# Designing a Minibinder Against a Cyanobacterial Coiled-Coil Protein

The starting design was a helical minibinder of 84 residues, for which modelling found no convincing placement on the target, a coiled coil domain-containing protein from Cyanophyceae.

Target sequence: MTERDVAQGEMEKKLQDWGAKLDEMKAKVDQSGADTKAQLEGKIETLTVRRDAMQQRLADLKGSSDEAWHSVKTGLQAAWNDVSEAFEEAAAKFK

Starting binder sequence: SKAEAVEYLLSKIISAYKSAKKSGVDEDDSDLVAMQALFMAFELVKKSKSEDVKNAFSSSSKELSSPSAAASDFIELFEYQLKQ

Computed backbone of the complex, before any changes:
């Protein structure tokens, strides 16, 4: 239960960061020339819709049974742990 | 090197995405992992002014473009921002 709440909270924070990045890119694309803006506006909108769907998916998982959460957690946690370890190693080289 | 670190990170993101799909994780959940990880990698690359680091990101991330349309859209937007 507590570990589940922490993992879900971290995913929510990452989705908020993703939303903020999309907003930043939208502002830059809006200032771009017409060809660039036409190319990228649709992609930003698609990603915004996808991000909203993922927030809804996470909200649905918060209400799900422990068995349903465990199934999703097992696949996502293993993958996320590998990525998090690689990220820490890479970040150290940028210091 | 920073470029090698970026290549390694992206290889782990690709491996994590493929592993999640093989485990029966829903495509939306697999995309969630990939996109969060790409966002983290992009933040590291954005801090660098090195062309080698930017090239490492672009070349290493392409393996996600075919199996994940969401990742493909992210990568295109990130590459645009990297060229600014």
């Amino acid at each position: 239960m507590t570990e589940r709440d922490v993992a879900q909270g971290e995913m929510e924070k990452k989705l908020q960061d993703w939303g903020a990045k999309l907003d930043e890119m939208k502002a830059k694309v809006d200032q771009s020339g017409a060809d660039t803006k036409a190319q990228l506006e649709g992609k930003i909108e698609t990603l915004t819709v996808r991000r909203d769907a993922m927030q809804q998916r996470l909200a649905d998982l918060k209400g799900s049974s422990d068995e349903a959460w465990h199934s999703v957690k097992t696949g996502l946690q293993a993958a996320w742990n590998d990525v998090s370890e690689a990220f820490e190693e890479a970040a150290a080289k940028f210091k | 090197s920073k470029a090698e670190a970026v290549e390694y990170l992206l290889s782990k993101i690709i491996s994590a995405y493929k592993s999640a799909k093989k485990s029966g994780v829903d495509e939306d959940d697999s995309d969630l992992v990939a996109m969060q990880a790409l966002f983290m990698a992009f933040e590291l690359v954005k801090k660098s002014k090195s062309e080698d680091v930017k090239n490492a990101f672009s070349s290493s991330s392409k393996e996600l473009s075919s199996p994940s349309a969401a990742a493909s859209d992210f990568i295109e937007l990130f590459e645009y921002q990297l060229k600014q």

All structures and binding outcomes here were predicted by computer, and none was measured. Each mutant was made from the baseline, meaning the best design up to that point, and compared with it. Replaced residues always belong to the binder.

## Positions on helices 1, 2 and 4

The first replacement was Glu43 to Ala, in helix 2, where the glutamate had no reliable contacts. If tested, this mutant should come out level with the baseline. It remained without a dependable placement, so the role of the charge could not be judged.

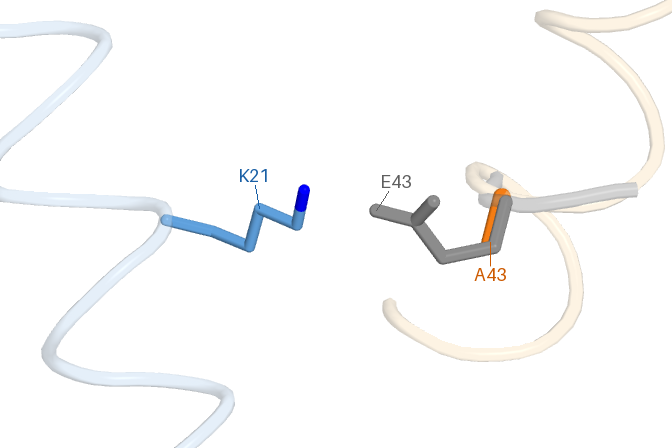
Glu43 to Ala near target Lys21, with the old side chain gray, the new one orange and target residues blue, as in every close-up. Here and below, any dashes link polar atoms that lie close in one sampled model; the discussion ignores those that don't recur across predictions.

In helix 1, Ala5, which also had no known partners, was changed to Val. According to the prediction, the binder held the target no better and no worse. The larger side chain did not settle how the two proteins met.

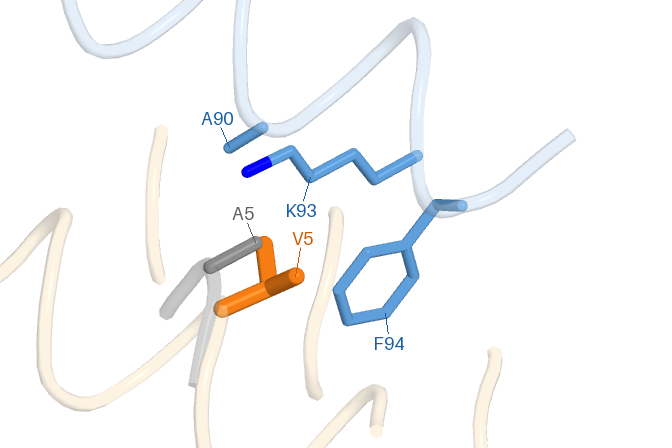
Ala5 to Val, with target Ala90, Lys93 and Phe94.

Leu77 to Ile moved a side-chain branch closer to the backbone of helix 4, at another position without established contacts. Predicted binding was steady, and the placement stayed uncertain.

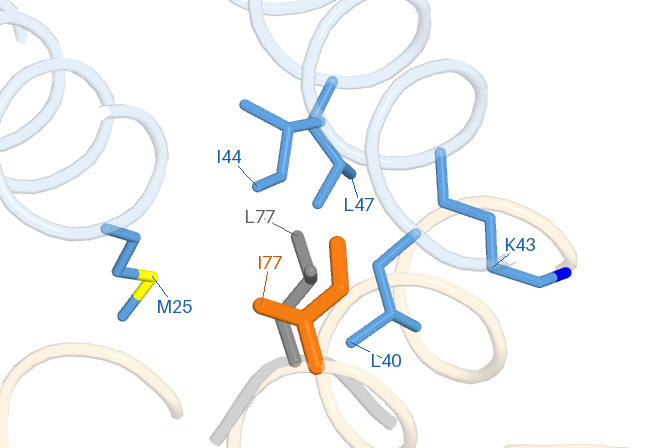
Leu77 to Ile, with target Met25, Leu40, Lys43, Ile44 and Leu47.

Gln81 to Leu made a polar position on helix 4 hydrophobic, again with no trustworthy contacts to start from. The modelled complex was about as tight as the baseline, and its arrangement was still unresolved.

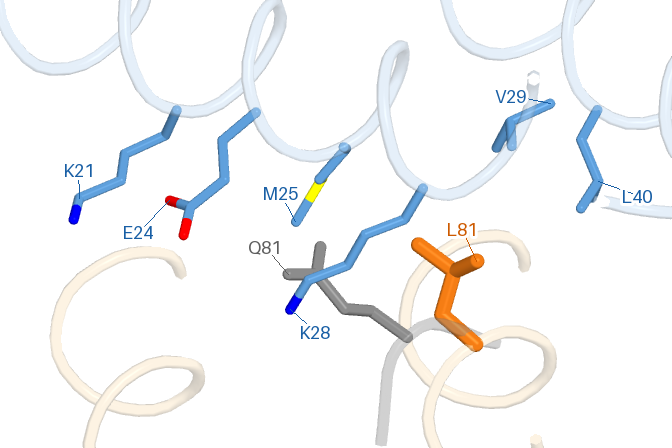
Gln81 to Leu, with target residues including Met25, Lys28, Val29 and Leu40.

Phe74, on the same helix and likewise without defined partners, was changed to Leu. This mutant should come out ahead of the baseline in a test, and it became the new baseline. The binder now had a credible position, with Leu74 resting against target Leu47. The smaller side chain may have let the helices approach where the rigid ring did not, although there was no reliable earlier complex to compare.

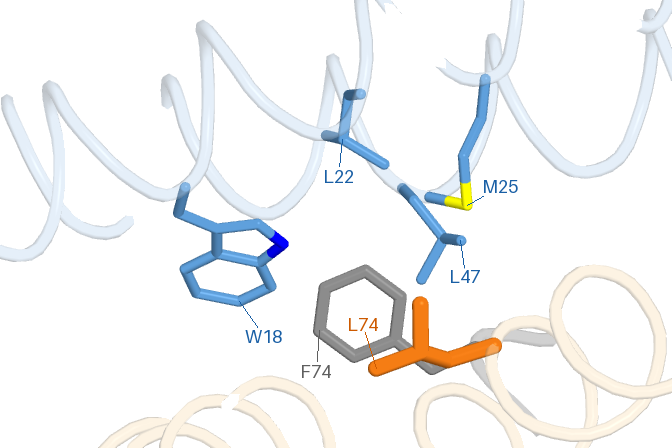
Phe74 to Leu, with target Trp18, Leu22, Met25 and Leu47.

Tyr80 to Phe removed a hydroxyl from a ring that lay against target Val29, Ser32, Thr36 and Leu40. The prediction left the binder's hold unchanged, and tyrosine stayed. Phenylalanine kept those neighbours and added target Lys28, while binder Gln81 lost its hydrogen bond to that lysine and binder Asp29 lost its packing against target Arg57. The ring seemed to supply most of what this position offered.

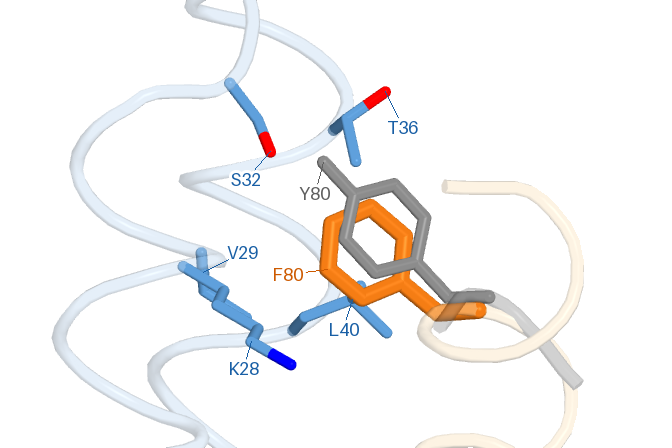
Tyr80 to Phe, with target Lys28, Val29, Ser32, Thr36 and Leu40.

## The loop and helix 2

Asp26 to Glu was paired with Asp28 to Pro. In the loop, Asp26 lay against target Arg57 and formed a salt bridge with it, while Asp28, early in helix 2, bridged to target Arg50. Computed binding held steady, and neither replacement was kept. Glu26 preserved its salt bridge, whereas Pro28 gave up Arg50 and leaned on Arg57. Farther away, binder Glu76 lost a hydrogen bond to target Gln39. The Arg50 bridge from position 28 appeared dispensable in this combination.

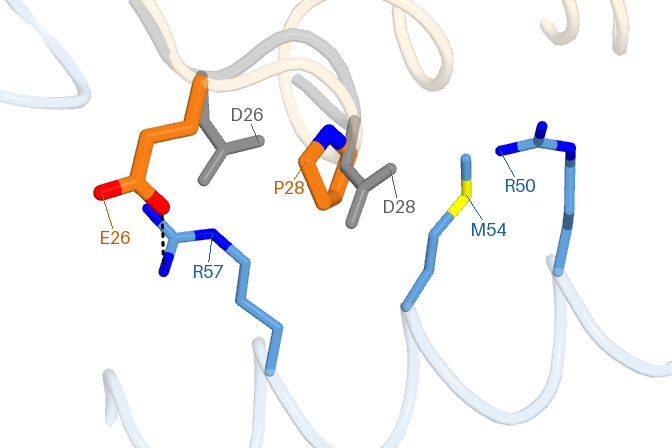
Asp26 to Glu and Asp28 to Pro, with target Arg50, Met54 and Arg57.

Asp29 to Ser removed a helix 2 carboxylate that touched target Leu76 and Arg57 and paired with the arginine's charge. The complex was predicted to be as tight as the baseline, which was retained. Serine kept only the Leu76 contact. Binder Asp26 still bridged to Arg57, perhaps making a second acid unnecessary.

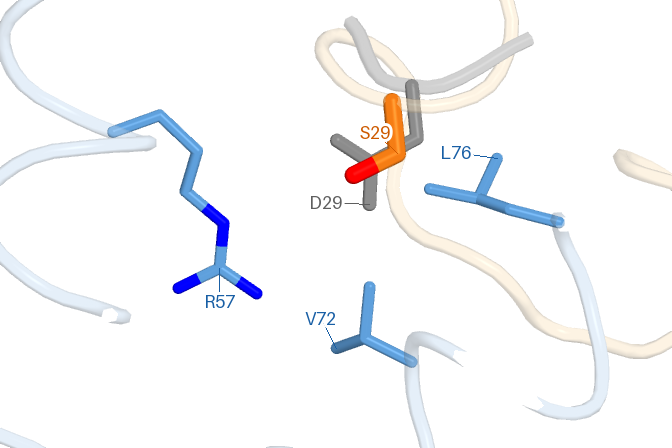
Asp29 to Ser, with target Arg57, Val72 and Leu76.

The same aspartate was then changed to Glu, together with Leu44 to Ile. Leu44, farther along helix 2, sat against target Phe87, Ala90, Ala91 and Phe94. If tested, the double mutant should match the baseline, so it was set aside. Ile44 met the same hydrophobic patch, which apparently accepted either isomer. Glu29 left Arg57 for target Val72 and Leu76, while binder Glu27 gained a salt bridge to target Arg50, so gains and losses may have cancelled.

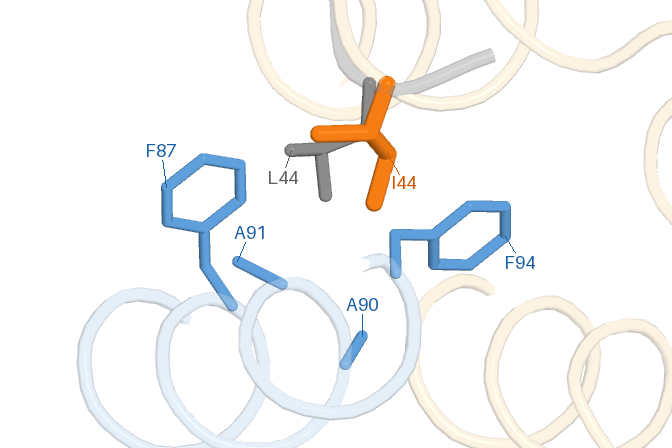
Leu44 to Ile, with target Phe87, Ala90, Ala91 and Phe94.

Leu32 to Trp and Ala37 to Gly were made together in helix 2. The leucine had touched target Trp18 and Met54, and the alanine target Val83. According to the prediction, the pair improved the binder's hold, and both entered the baseline. Trp32 kept the leucine's partners and reached target Met11 and Leu15, while Gly37 only grazed target Trp80. Binder Tyr80 also gained a hydrogen bond to target Ser32, though binder Tyr8 lost one to target Glu89. Broader hydrophobic coverage was a plausible cause, but neither replacement was examined alone.

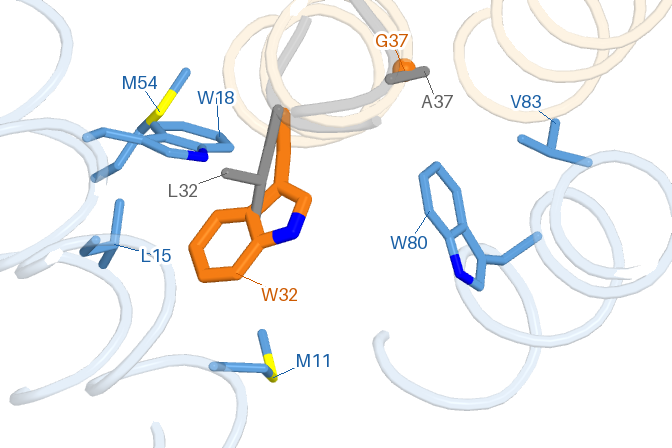
Leu32 to Trp and Ala37 to Gly, with target Met11, Leu15, Trp18, Met54, Trp80 and Val83.

## Around the target's lysines and arginines

Glu76 to Asp shortened a helix 4 side chain that lay along target Lys43 and formed a salt bridge with it. Predicted binding did not move, and glutamate stayed. Aspartate made the same contacts, probably because the flexible lysine could reach either acid.

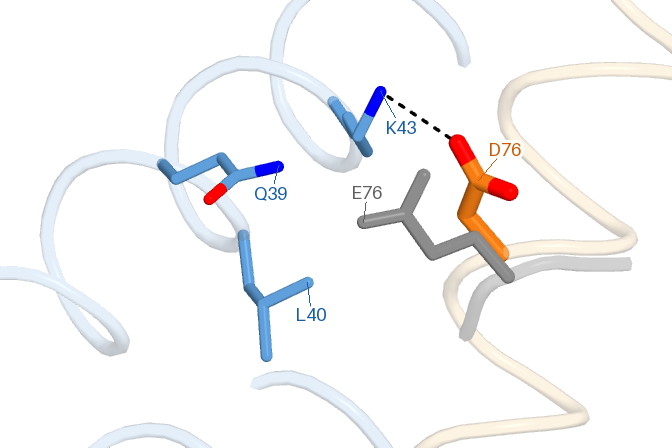
Glu76 to Asp, with target Gln39, Leu40 and Lys43.

That replacement at the Lys43 contact was repeated alongside Asp26 to Leu, which removed the loop's salt-bridge partner for target Arg57. The modelled complex was as tight as the baseline, and the pair was dropped. Asp76 again paired with the lysine, while Leu26 touched the arginine without any charge pairing. Since Asp76 alone had made no difference, the charge at position 26 seemed to matter little.

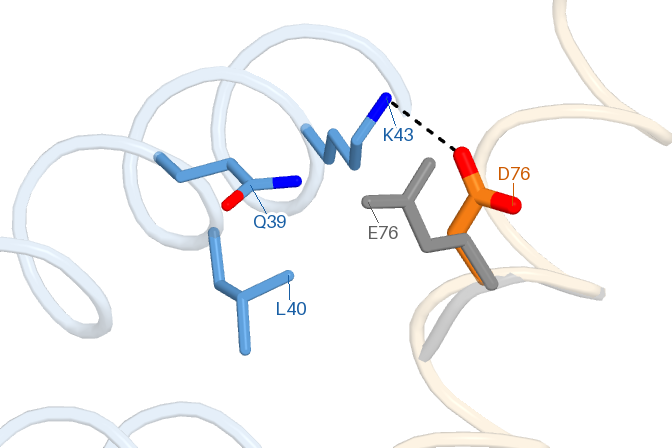
Glu76 to Asp in the double mutant, with target Gln39, Leu40 and Lys43.

Ser19 to Met was combined with Phe39 to Glu. The serine, in helix 1, scarcely reached target Ala79, and the phenylalanine, in helix 2, lay on target Trp18 and Lys21. In a test this mutant should finish level with the baseline, which therefore stood. Met19 covered target Ala78 and Ala79, and Glu39 kept the ring's neighbours while forming a salt bridge with Lys21. However, binder Trp32 lost target Met11, and binder Gln36 lost target Lys14 and Trp18, possibly offsetting the gains.

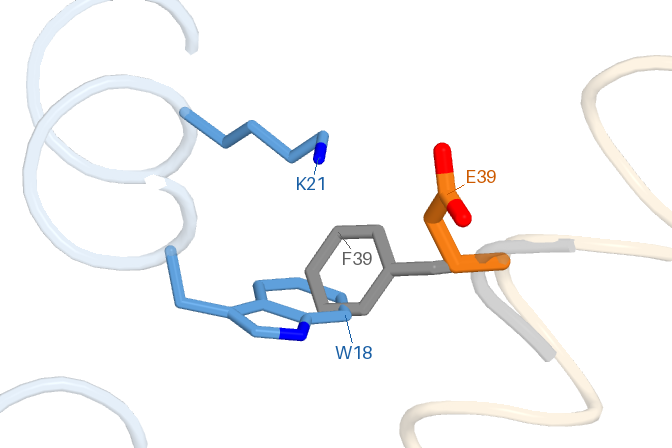
Phe39 to Glu, with target Trp18 and Lys21.

Asp26 to Gln put a neutral amide in place of the loop acid that bridged to target Arg57. The binder was predicted to hold the target equally well, and aspartate remained. Glutamine still touched the arginine but formed no salt bridge. Like the leucine before it, it suggested that this position tolerated varied chemistry.

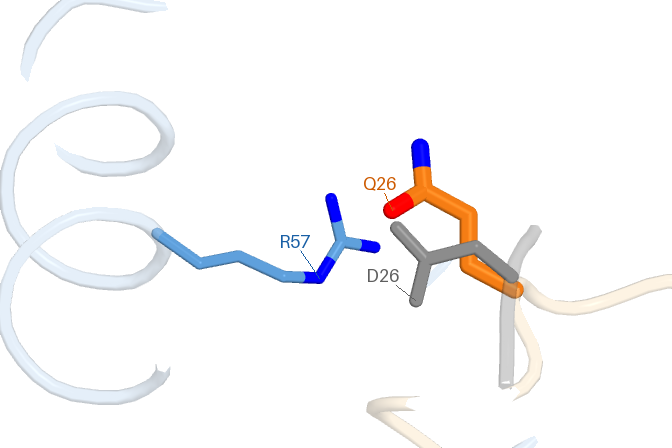
Asp26 to Gln, with target Arg57.

Asp29 to Glu was next combined with Trp32 to Met. In this baseline, Asp29 bridged to target Arg57, and Trp32 covered target Met11, Leu15, Trp18 and Met54. Predicted binding was higher, and both replacements were carried forward. Glu29 kept the salt bridge and also lay along the arginine. Met32 retained Trp18 and Met54 but traded the other partners for target Trp80, and binder Tyr8 regained its hydrogen bond to target Glu89. A flexible methionine may have fitted more easily than the bulky ring. Glu29 had brought no gain when paired with Ile44, but its contacts differed there, so the credit could not be divided.

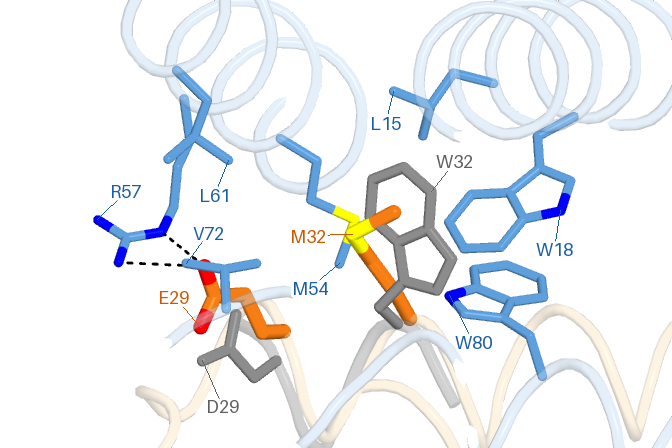
Asp29 to Glu and Trp32 to Met, with target residues including Trp18, Met54, Arg57 and Trp80.

## Helix 1 and the target's C-terminal helix

Leu9 to Met was paired with Gln36 to Ser. Leu9, in helix 1, rested on target Ala86, Phe87 and Ala90. Gln36, in helix 2, touched target Lys14, Trp18 and Trp80 and hydrogen-bonded to Trp18. The complex was predicted to be less tight than the baseline, and the mutant was discarded. Met9 kept the leucine's partners, but Ser36 lost the hydrogen bond and touched only Trp18. Serine's short reach was a likely cause, although a poorer fit of methionine could not be excluded.

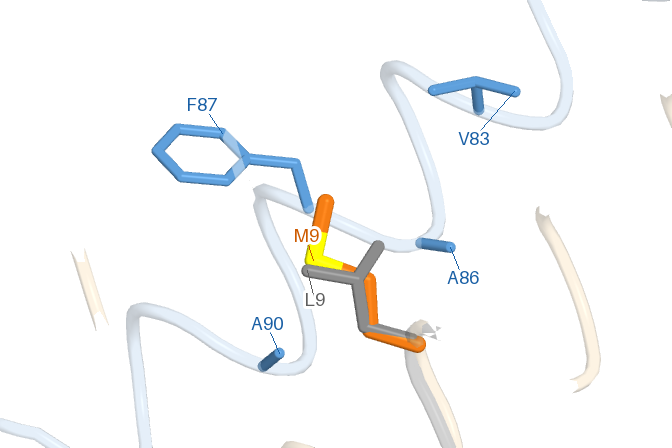
Leu9 to Met, with target Val83, Ala86, Phe87 and Ala90.

Lys2 to Val altered a residue at the start of helix 1 that lay against target Phe94. If tested, this mutant should fall behind the baseline, so lysine was kept. Valine still touched Phe94, and the contacts did not explain the decline. Lysine's long chain or positive charge may have suited the aromatic ring better.

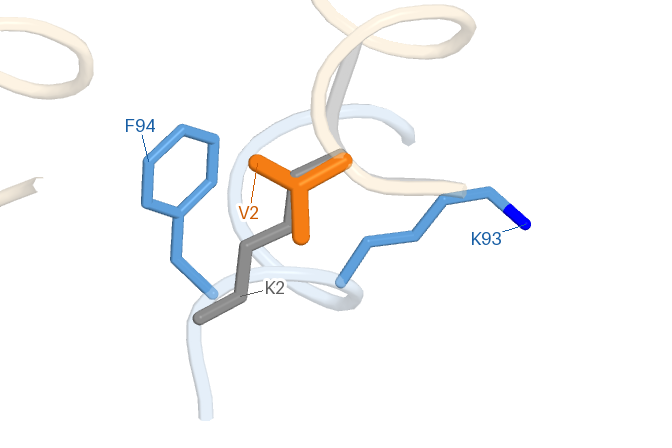
Lys2 to Val, with target Lys93 and Phe94.

Leu9 to Phe placed a ring where leucine met target Ala86, Phe87 and Ala90. According to the prediction, the binder held the target less well, and leucine stayed. Phe9 kept these partners and added target Val83, which also gained binder Met40 as a neighbour but lost binder Ile13. The ring may have disturbed a site already well filled by leucine.

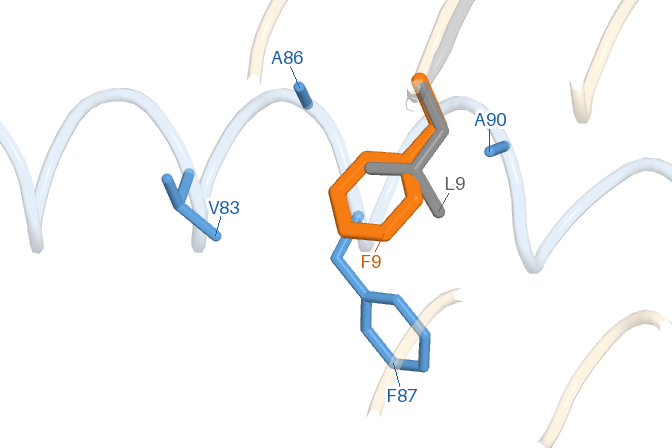
Leu9 to Phe, with target Val83, Ala86, Phe87 and Ala90.

Ala5 to Val was tried again, now with the alanine sitting against target Ala90 and Lys93. Predicted binding was higher, and the mutant became the baseline. Valine kept both contacts and reached target Phe94, although binder Tyr8 and Ile13 lost touch with target Ala86 and Val83, respectively. Its extra methyl groups probably filled space beside the ring. The same replacement had made no difference in the starting design, presumably because there was no settled interface for it to improve.

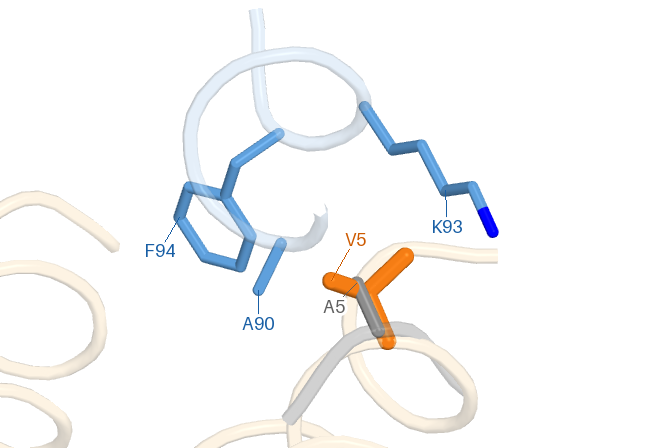
Ala5 to Val in the later baseline, with target Ala90, Lys93 and Phe94.

## The assembled interface

This last baseline was the best design, with a confidently modelled interface and predicted binding far better than at the start. It carried Ala5 to Val, Asp29 to Glu, Leu32 to Met, Ala37 to Gly and Phe74 to Leu.

Final binder sequence: SKAEVVEYLLSKIISAYKSAKKSGVDEDESDMVAMQGLFMAFELVKKSKSEDVKNAFSSSSKELSSPSAAASDLIELFEYQLKQ

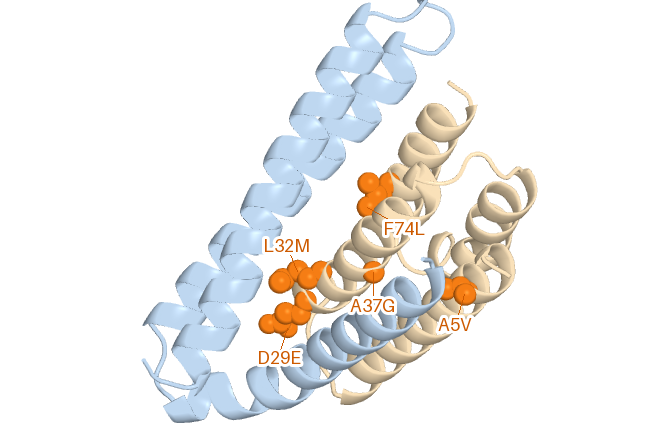
The final complex, with the target pale blue, the binder pale orange and side chains that differ from the start as orange spheres.

The predictions favored well-fitted hydrophobic side chains across the target's helices. Binder Leu74 against target Leu47 and binder Val5 against target Ala90, Lys93 and Phe94 had the clearest support, since each improved predicted binding alone. The patch around target Phe87 and Phe94 suited leucine at binder position 9 and leucine or isoleucine at 44, with lysine at 2 on its edge. Near target Met54 and Trp80, the preferred design had methionine at 32, accompanied by Glu29 and Gly37. Binder Gln36 offered a long polar side chain that ended up hydrogen-bonded to target Ser84 and the Trp80 backbone.

Binder acids faced the target's positive charges: 26 and 29 at Arg57, 28 and 31 at Arg50, 43 at Lys21, and 73 and 76 at Lys43. Those salt bridges removed from the docked designs proved individually dispensable. The choices the predictions argued against were phenylalanine at 9 or 74, valine at 2, and the combination of methionine at 9 with serine at 36.